Changing a nanobody against 5-hydroxyisourate hydrolase

The target was 5-hydroxyisourate hydrolase from Candidatus Kentron sp. LFY, possibly a single domain of it: MMNISVHILDMADGRGATEVPIRLEREISPGQSIVVFVGITLPDGRRMDLLPKKAPMGIYRMIIDSGAYFARRDIVARFPRILITFRADQDVNYHLPVYIGPHAFQTYRGS

The starting binder was a nanobody of 112 residues: EVQLVESGGGLVQAGGSLRLSCVASGIISYENLLAWYRQPPGNERDWVATIERGHSQYADSVKGRFTVSRDNAKNTLYLQMNSLEPEDTATYYCWDWDNNIWGQGTLVTVSS

Computed backbone of the complex, before any changes:
Amino acid sequence: MMNISVHILDMADGRGATEVPIRLEREISPGQSIVVFVGITLPDGRRMDLLPKKAPMGIYRMIIDSGAYFARRDIVARFPRILITFRADQDVNYHLPVYIGPHAFQTYRGS
Amino acid sequence: EVQLVESGGGLVQAGGSLRLSCVASGIISYENLLAWYRQPPGNERDWVATIERGHSQYADSVKGRFTVSRDNAKNTLYLQMNSLEPEDTATYYCWDWDNNIWGQGTLVTVSS
């Protein structure tokens, strides 16, 4: 069954970025989306199985509130929000590793 | 095996209020992510509100009108809905992400 997971890591120490607000949206038509998950990362910076059972394939967008994470640390992030749009078109788990810093972020295809 | 049961739905006039309840059959940890979703007639289930570890978040369409809360002693999740609009008409579902279970839903109909 297709699903999506995220692992957010703090660039400064390579540790999981805890309690980072995340939102996952699915595009239903150009310019129109529904919100399928809203939550925070767990203490290790992960959130697995973001989609409920029988989630459709399609175009998904992960919104990461990096700004809220760094604000708790008294840091003003250059990238207050990070948006990652990706295609989930196979019956596999799509893992998104994301490294965040105040002045940079990086992601890649983890699965 | 935890089961969720929603109640409190019904017919209400626009501008009115309703309070939905979602009762769990077992203990739900404070750390569980609990959420309300709604499915309007002929549409997909869409997110309404989440409560998790003392954080509450709301869809823009309901912000300021709806309040999610929980009573851990009663294993109950609530959705207080104020200033209801016809567009709020939907079947409302609670979701426990940690146990990956949904309730059966409760219908809310808002008449103009």

The site ran along a target strand from Ile34 to Leu42, largely hydrophobic, and took in Arg47 and a loop from Asp49 to Lys53. The binder's framework lay against the target's Ile34 to Val36, its CDR2 loop followed Val38 to Ile40, and its CDR1 and CDR3 loops met at Phe37 and Arg47. Residues are numbered sequentially along each chain, not by an antibody scheme. All structures and effects on binding were computed, and none was measured.

The first design made the change Q57D to the starting binder and was, by the model's reckoning, a far weaker binder. The binder's Gln57, in CDR2, had rested against the target's Val38, and the variant could not be placed with confidence. A short, charged side chain probably suited that hydrophobic surface poorly.

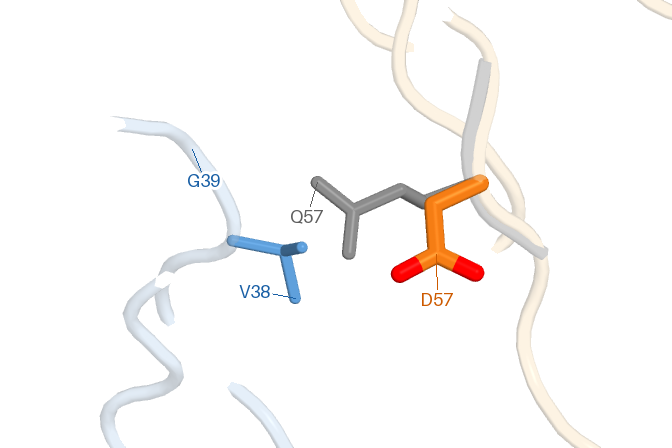
Q57D overlaid on the earlier pose near Val38 and Gly39, with the old side chain gray, the new one orange and target residues blue. In every panel, a dashed line is a polar contact in that particular model; the text follows the consensus of the predictions, so the two can differ.

L33F/T50N was predicted to weaken binding greatly. The binder's Leu33, in CDR1, had lain against the target's Phe37 and Arg47, while Thr50, in CDR2, hydrogen-bonded to the backbone of the target's Val38. No reliable complex emerged. Crowding by the larger ring or disruption of that bond could each have been responsible.

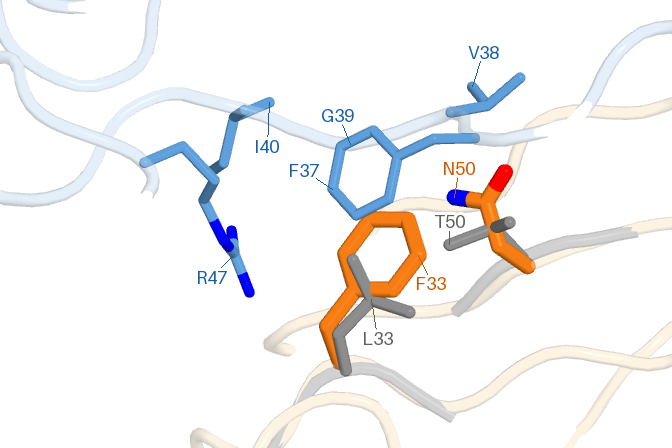
L33F/T50N overlaid on the earlier pose near the target's Phe37, Val38 and Arg47.

Given E52I, the variant was expected to fall far short of the running best. The binder's Glu52, in CDR2, had touched the target's Ile40, hydrogen-bonded to its backbone and formed a salt bridge with Arg47. Isoleucine can make neither polar interaction, which may explain why the variant found no dependable position.

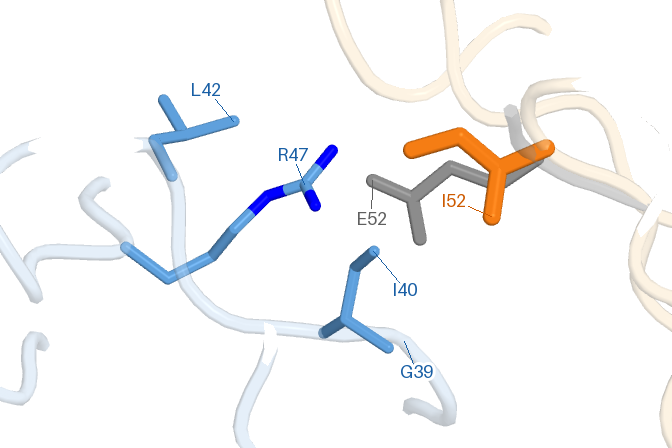
E52I overlaid on the earlier pose near the target's Ile40 and Arg47.

The W97Y variant was modelled as a far stronger binder and became the running best. In CDR3, tyrosine kept the tryptophan's packing against the target's Phe37 and Arg47, while the backbone hydrogen bond moved from Asp49 to Met48. The smaller side chain may have fitted more comfortably, though such similar contacts hardly explain so large a gain.

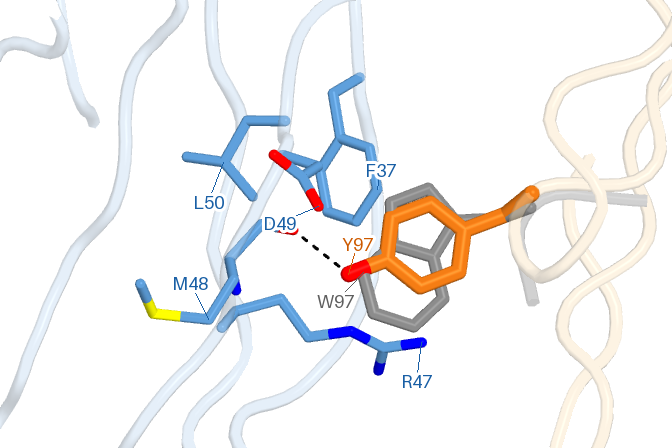
W97Y beside the target's Phe37, Arg47, Met48 and Asp49.

The prediction for L33N was that it weakened binding. The binder's residue 33 exchanged packing against the target's Phe37 for a hydrogen bond to the Val38 backbone. Some contacts appeared elsewhere, but the binder's Tyr37 lost its hold on the target's Val36, and its Glu44 lost a salt bridge to Arg26. The gains apparently did not cover these losses.

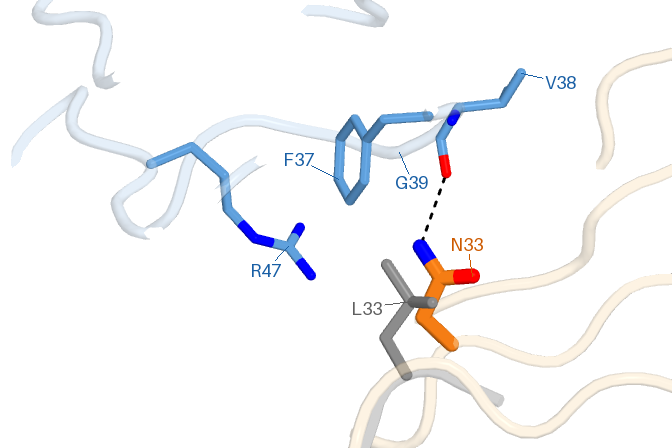
L33N beside the target's Phe37 and Val38.

With L33V/E52L, the variant was expected to bind far less well than the running best, which still carried only W97Y. Its placement was uncertain. Valine shortened the side chain facing the target's Phe37, and leucine removed the charge facing Arg47. The latter echoed E52I, although the two changes could not be separated.

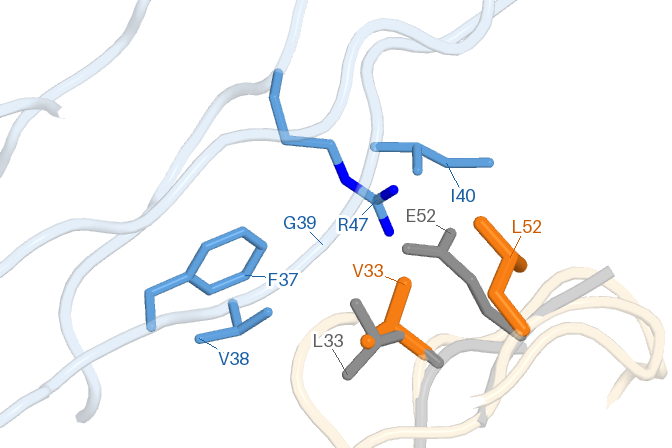
L33V/E52L overlaid on the earlier pose near the target's Phe37, Ile40 and Arg47.

By the model's estimate, N100K gave a weaker binder. The binder's Asn100, in CDR3, had only grazed the target's Pro52 and Lys53, whereas the longer lysine hydrogen-bonded to the backbone of Asp49 and Leu51. As with L33N, however, the framework lost contacts with the target's Val36 and Arg26. New bonds in one place need not improve the whole interface.

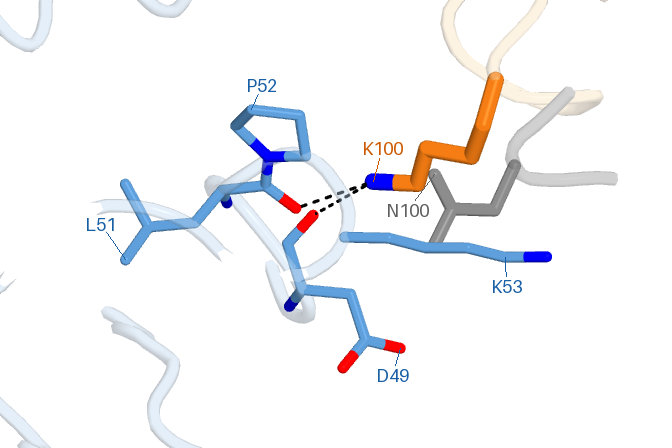
N100K beside the target's Asp49, Leu51, Pro52 and Lys53.

L33F/Y97F was predicted to reduce binding sharply. It enlarged the binder's residue 33 beside the target's Phe37 and removed the hydroxyl of Tyr97, the residue that had bonded to the target's Met48 backbone. The model settled on no trustworthy arrangement, and either change could have been the cause.

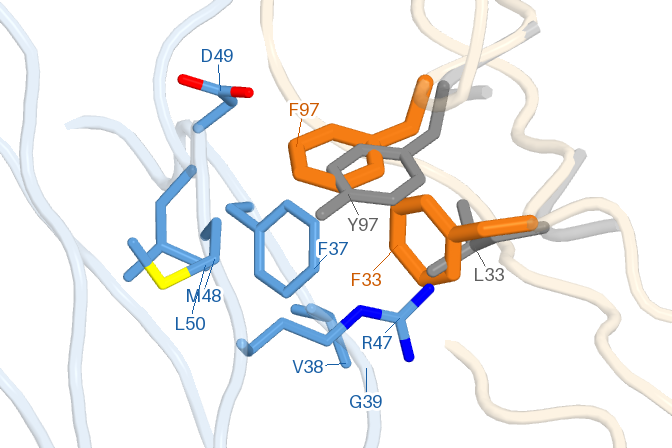
L33F/Y97F overlaid on the earlier pose near the target's Phe37, Arg47 and Met48.

Given Y97P, the variant was expected to trail the running best by a wide margin. Its position on the target was unresolved. Proline could not reproduce the tyrosine's reach across the target's Phe37, Arg47 and Met48, and because it restricts the backbone, it may also have distorted CDR3.

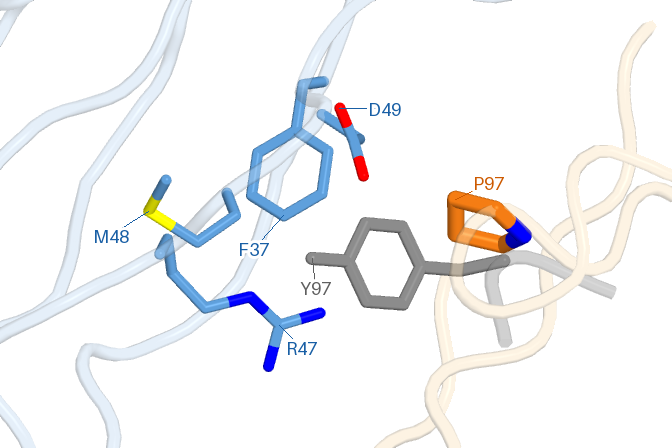
Y97P beside the target's Phe37, Arg47 and Met48.

The Y97I/N100T variant was, in the model's view, a much weaker binder, with no convincing placement. It replaced the tyrosine lying against the target's Phe37 and Arg47 and the asparagine near Pro52 and Lys53. Both new side chains branch close to the backbone, which might have altered the shape of CDR3.

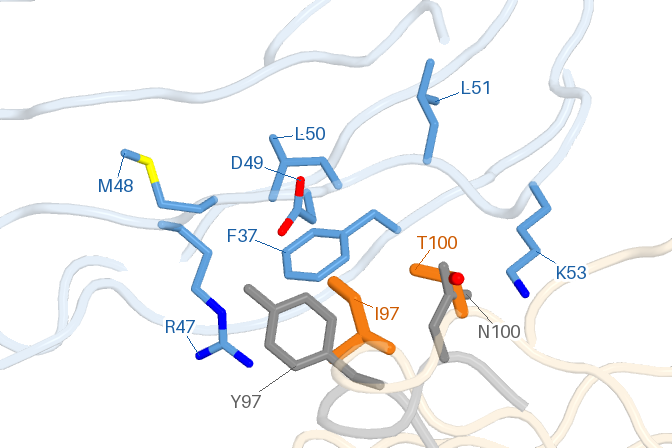
Y97I/N100T near the target's Phe37, Arg47 and Lys53.

The forecast for L33F/E52R was a large loss of binding. Arginine put a positive charge where the binder's Glu52 had paired with the target's Arg47, so repulsion was plausible. The complex could not be modelled confidently, but phenylalanine at 33 had accompanied that result before, so the charge reversal could not be singled out.

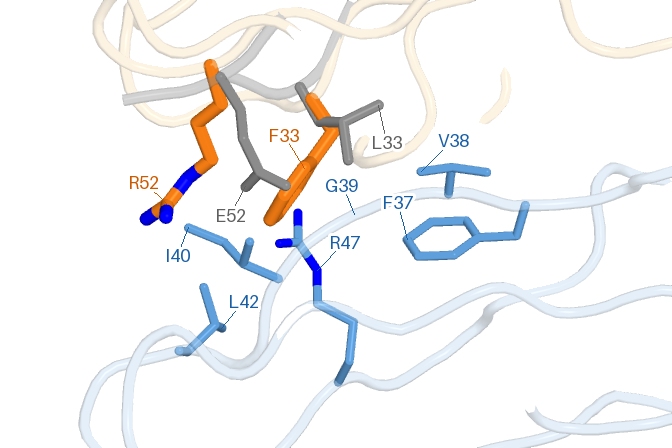
L33F/E52R overlaid on the earlier pose near the target's Phe37, Ile40 and Arg47.

With W95Q/Y97P, the variant was expected to fall well below the running best. The binder's Trp95, in CDR3, had lain against the target's Phe37 and Pro52. Neither new residue kept a steady contact, the binder shifted, and its framework let go of the target's Val36 and Arg26. Since Y97P alone had been predicted to do great harm, this said little about Trp95 itself.

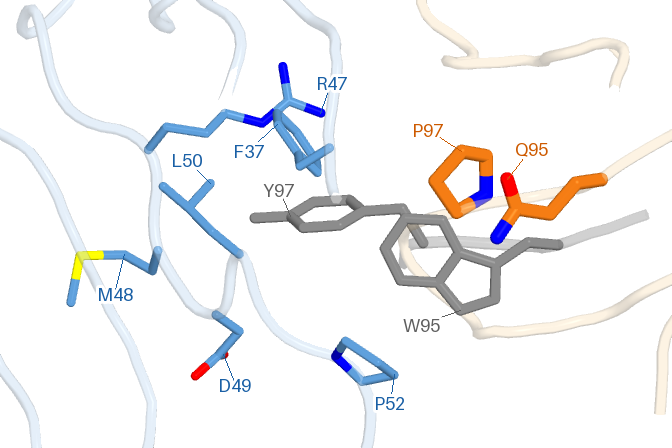
W95Q/Y97P near the target's Phe37, Arg47 and Pro52.

By the model's reckoning, E52Y/R53G/N100F made a far weaker binder, and it could not be reliably positioned. The binder's Arg53, in CDR2, had only brushed the target's Leu42, and Asn100 was similarly peripheral. Losing the salt bridge from Glu52 to the target's Arg47 was a likely contributor, though glycine could also have loosened the loop.

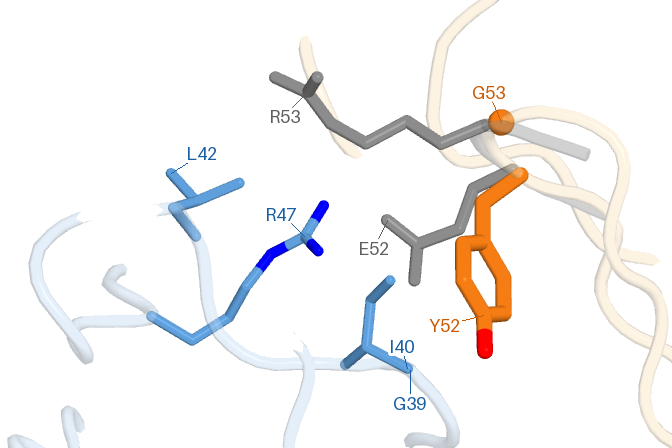
E52Y/R53G overlaid on the earlier pose near the target's Ile40, Leu42 and Arg47.

R53Y/Y97M was predicted to weaken binding severely. It put a bulky ring near the target's Leu42 and a flexible side chain where the binder's Tyr97 had met Phe37, Arg47 and Met48. With no credible complex to inspect, the cause remained open.

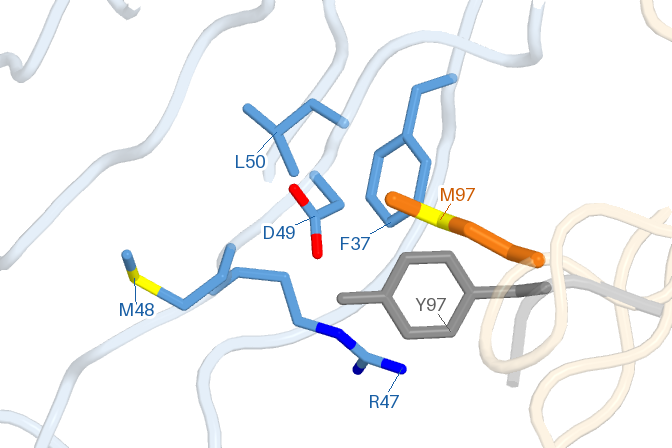
Y97M overlaid on the earlier pose near the target's Phe37, Arg47 and Met48.

Given L33N/Q57F/N100K, the variant was expected to surpass the running best, and it took that place. Where the binder's Gln57 had met just Val38, phenylalanine spread over the target's Pro21, Val38, Gly39 and Ile40. Asn33 and Lys100 made the same backbone hydrogen bonds as before, Tyr97 gained one to the target's Asp49, and some framework contacts were again lost. Because L33N and N100K had each fared worse alone, the ring's wider coverage was an attractive explanation. However, Q57F was never tried by itself, and the changes may have depended on one another.

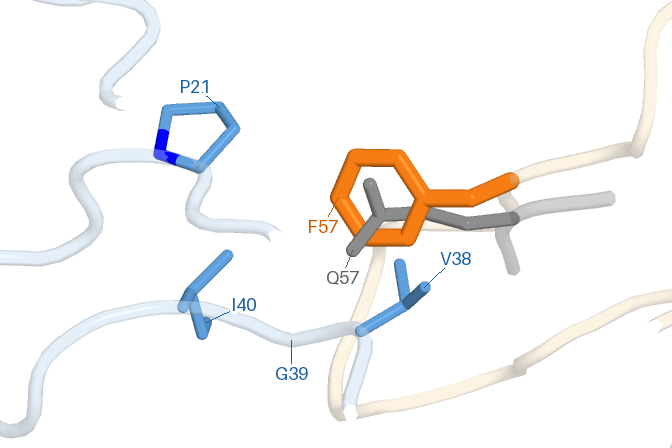
Q57F beside the target's Pro21, Val38, Gly39 and Ile40.

The E52D/Y97S variant was modelled as a stronger binder and became the running best, retaining Asn33, Phe57 and Lys100. The shorter Asp52 kept the hydrogen bond to the target's Ile40 backbone and the salt bridge with Arg47, and now rested against Gly39. Ser97 touched only the target's Phe37, giving up the tyrosine's contacts from Arg47 to Leu50. Meanwhile, the binder's Asn33 gained packing against Phe37 and its Arg53 against Leu42. The smaller residues may have let their neighbours settle closer, but neither change could be credited alone.

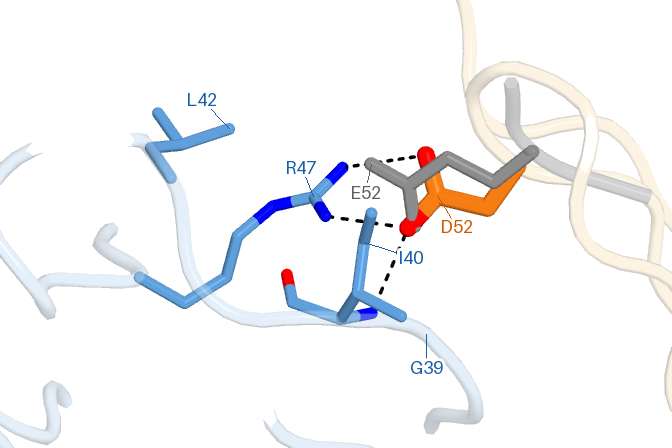
E52D beside the target's Gly39, Ile40, Leu42 and Arg47.

The prediction for D52Y was weaker binding. Tyrosine lay against the target's Ile40 and Leu42, but the salt bridge and backbone hydrogen bond disappeared, and the binder's Arg53 lost its packing against those same two residues. The ring seemed merely to take over a neighbour's contacts, and a new hydrogen bond from Asn33 to the target's Arg47 apparently did not compensate.

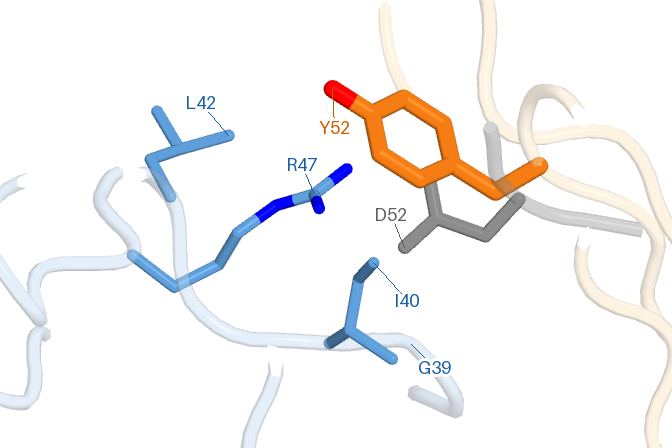
D52Y beside the target's Ile40, Leu42 and Arg47.

With D52E/F57N/S97F, the variant was expected to fall short of the running best. Glu52 preserved the polar interactions, and Phe97 reached the target's Asp49 and Leu50 as well as Phe37. Asn57, however, touched only Val38, and the binder's Asn33 and Arg53 lost packing against Phe37 and Leu42, respectively. The result was consistent with a preference for a ring at 57, without isolating it.

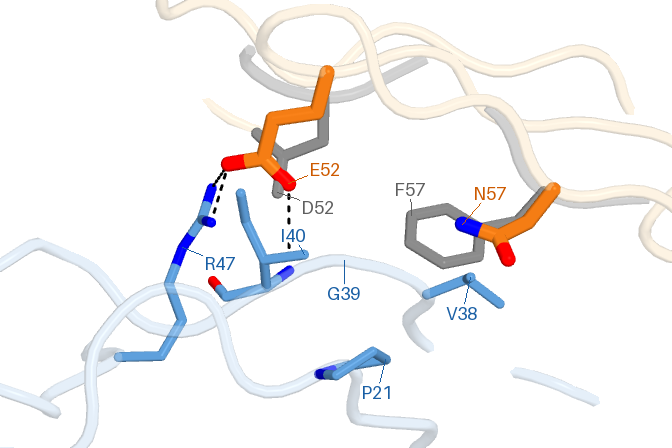
D52E/F57N near the target's Pro21, Val38, Ile40 and Arg47.

By the model's estimate, T50S/D98N bound about as well as the running best, which was kept. Serine, lacking the threonine's methyl group, only skimmed the target's Val38. Residue 98, in CDR3, stayed at the fringe of the target's Arg47 with or without its charge. Neither position seemed very sensitive to these mild changes.

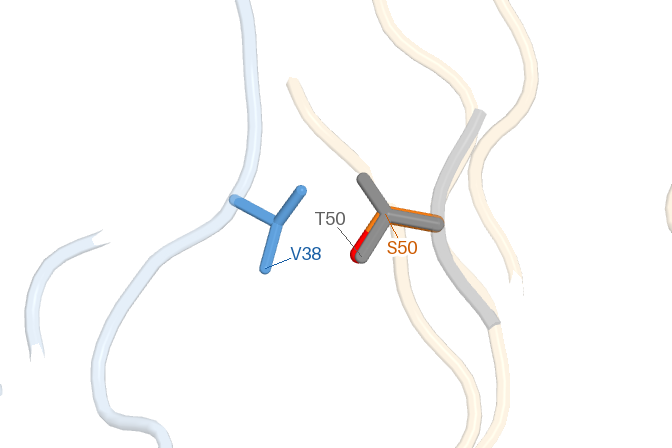
T50S beside the target's Val38.

The best design overall carried L33N/E52D/Q57F/W97S/N100K. It had a confidently modelled interface and was predicted to bind far better than the starting nanobody.

Its sequence was: EVQLVESGGGLVQAGGSLRLSCVASGIISYENNLAWYRQPPGNERDWVATIDRGHSFYADSVKGRFTVSRDNAKNTLYLQMNSLEPEDTATYYCWDSDNKIWGQGTLVTVSS

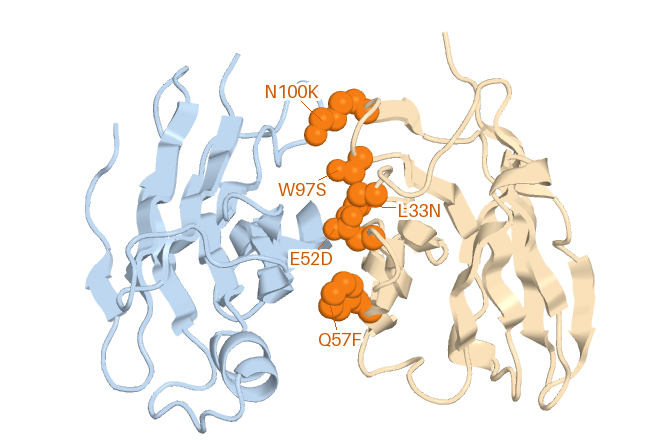
The final complex, with the target pale blue, the binder pale orange and side chains that differ from the start as orange spheres.

For this target, the predictions favored a binder that covered the hydrophobic strand while hydrogen-bonding to its backbone. The clearest preference was for an acidic residue at binder position 52, bonding to the target's Ile40 backbone and pairing with Arg47. Every design with a hydrophobic, aromatic or positive residue there fared worse. At 57, phenylalanine covering the target's Pro21 and Val38 to Ile40 belonged to the best combination, whereas designs with aspartate or asparagine fell behind.

Around the target's Phe37, the predictions favored tyrosine over tryptophan at binder position 97, and serine there when paired with Asp52. Asn33 and Lys100 supplied backbone hydrogen bonds to the strand and the loop, but were favored only in combination with Phe57. The binder's Tyr37 and Trp47 held the strand around Val35, its Arg53 covered Ile40 and Leu42, and its Trp95 met Pro52, so these were reasonable to keep. The predictions argued against proline at 97, against phenylalanine at 33 (though it was only tried with other changes), and against adding a local contact at the expense of the rest of the interface.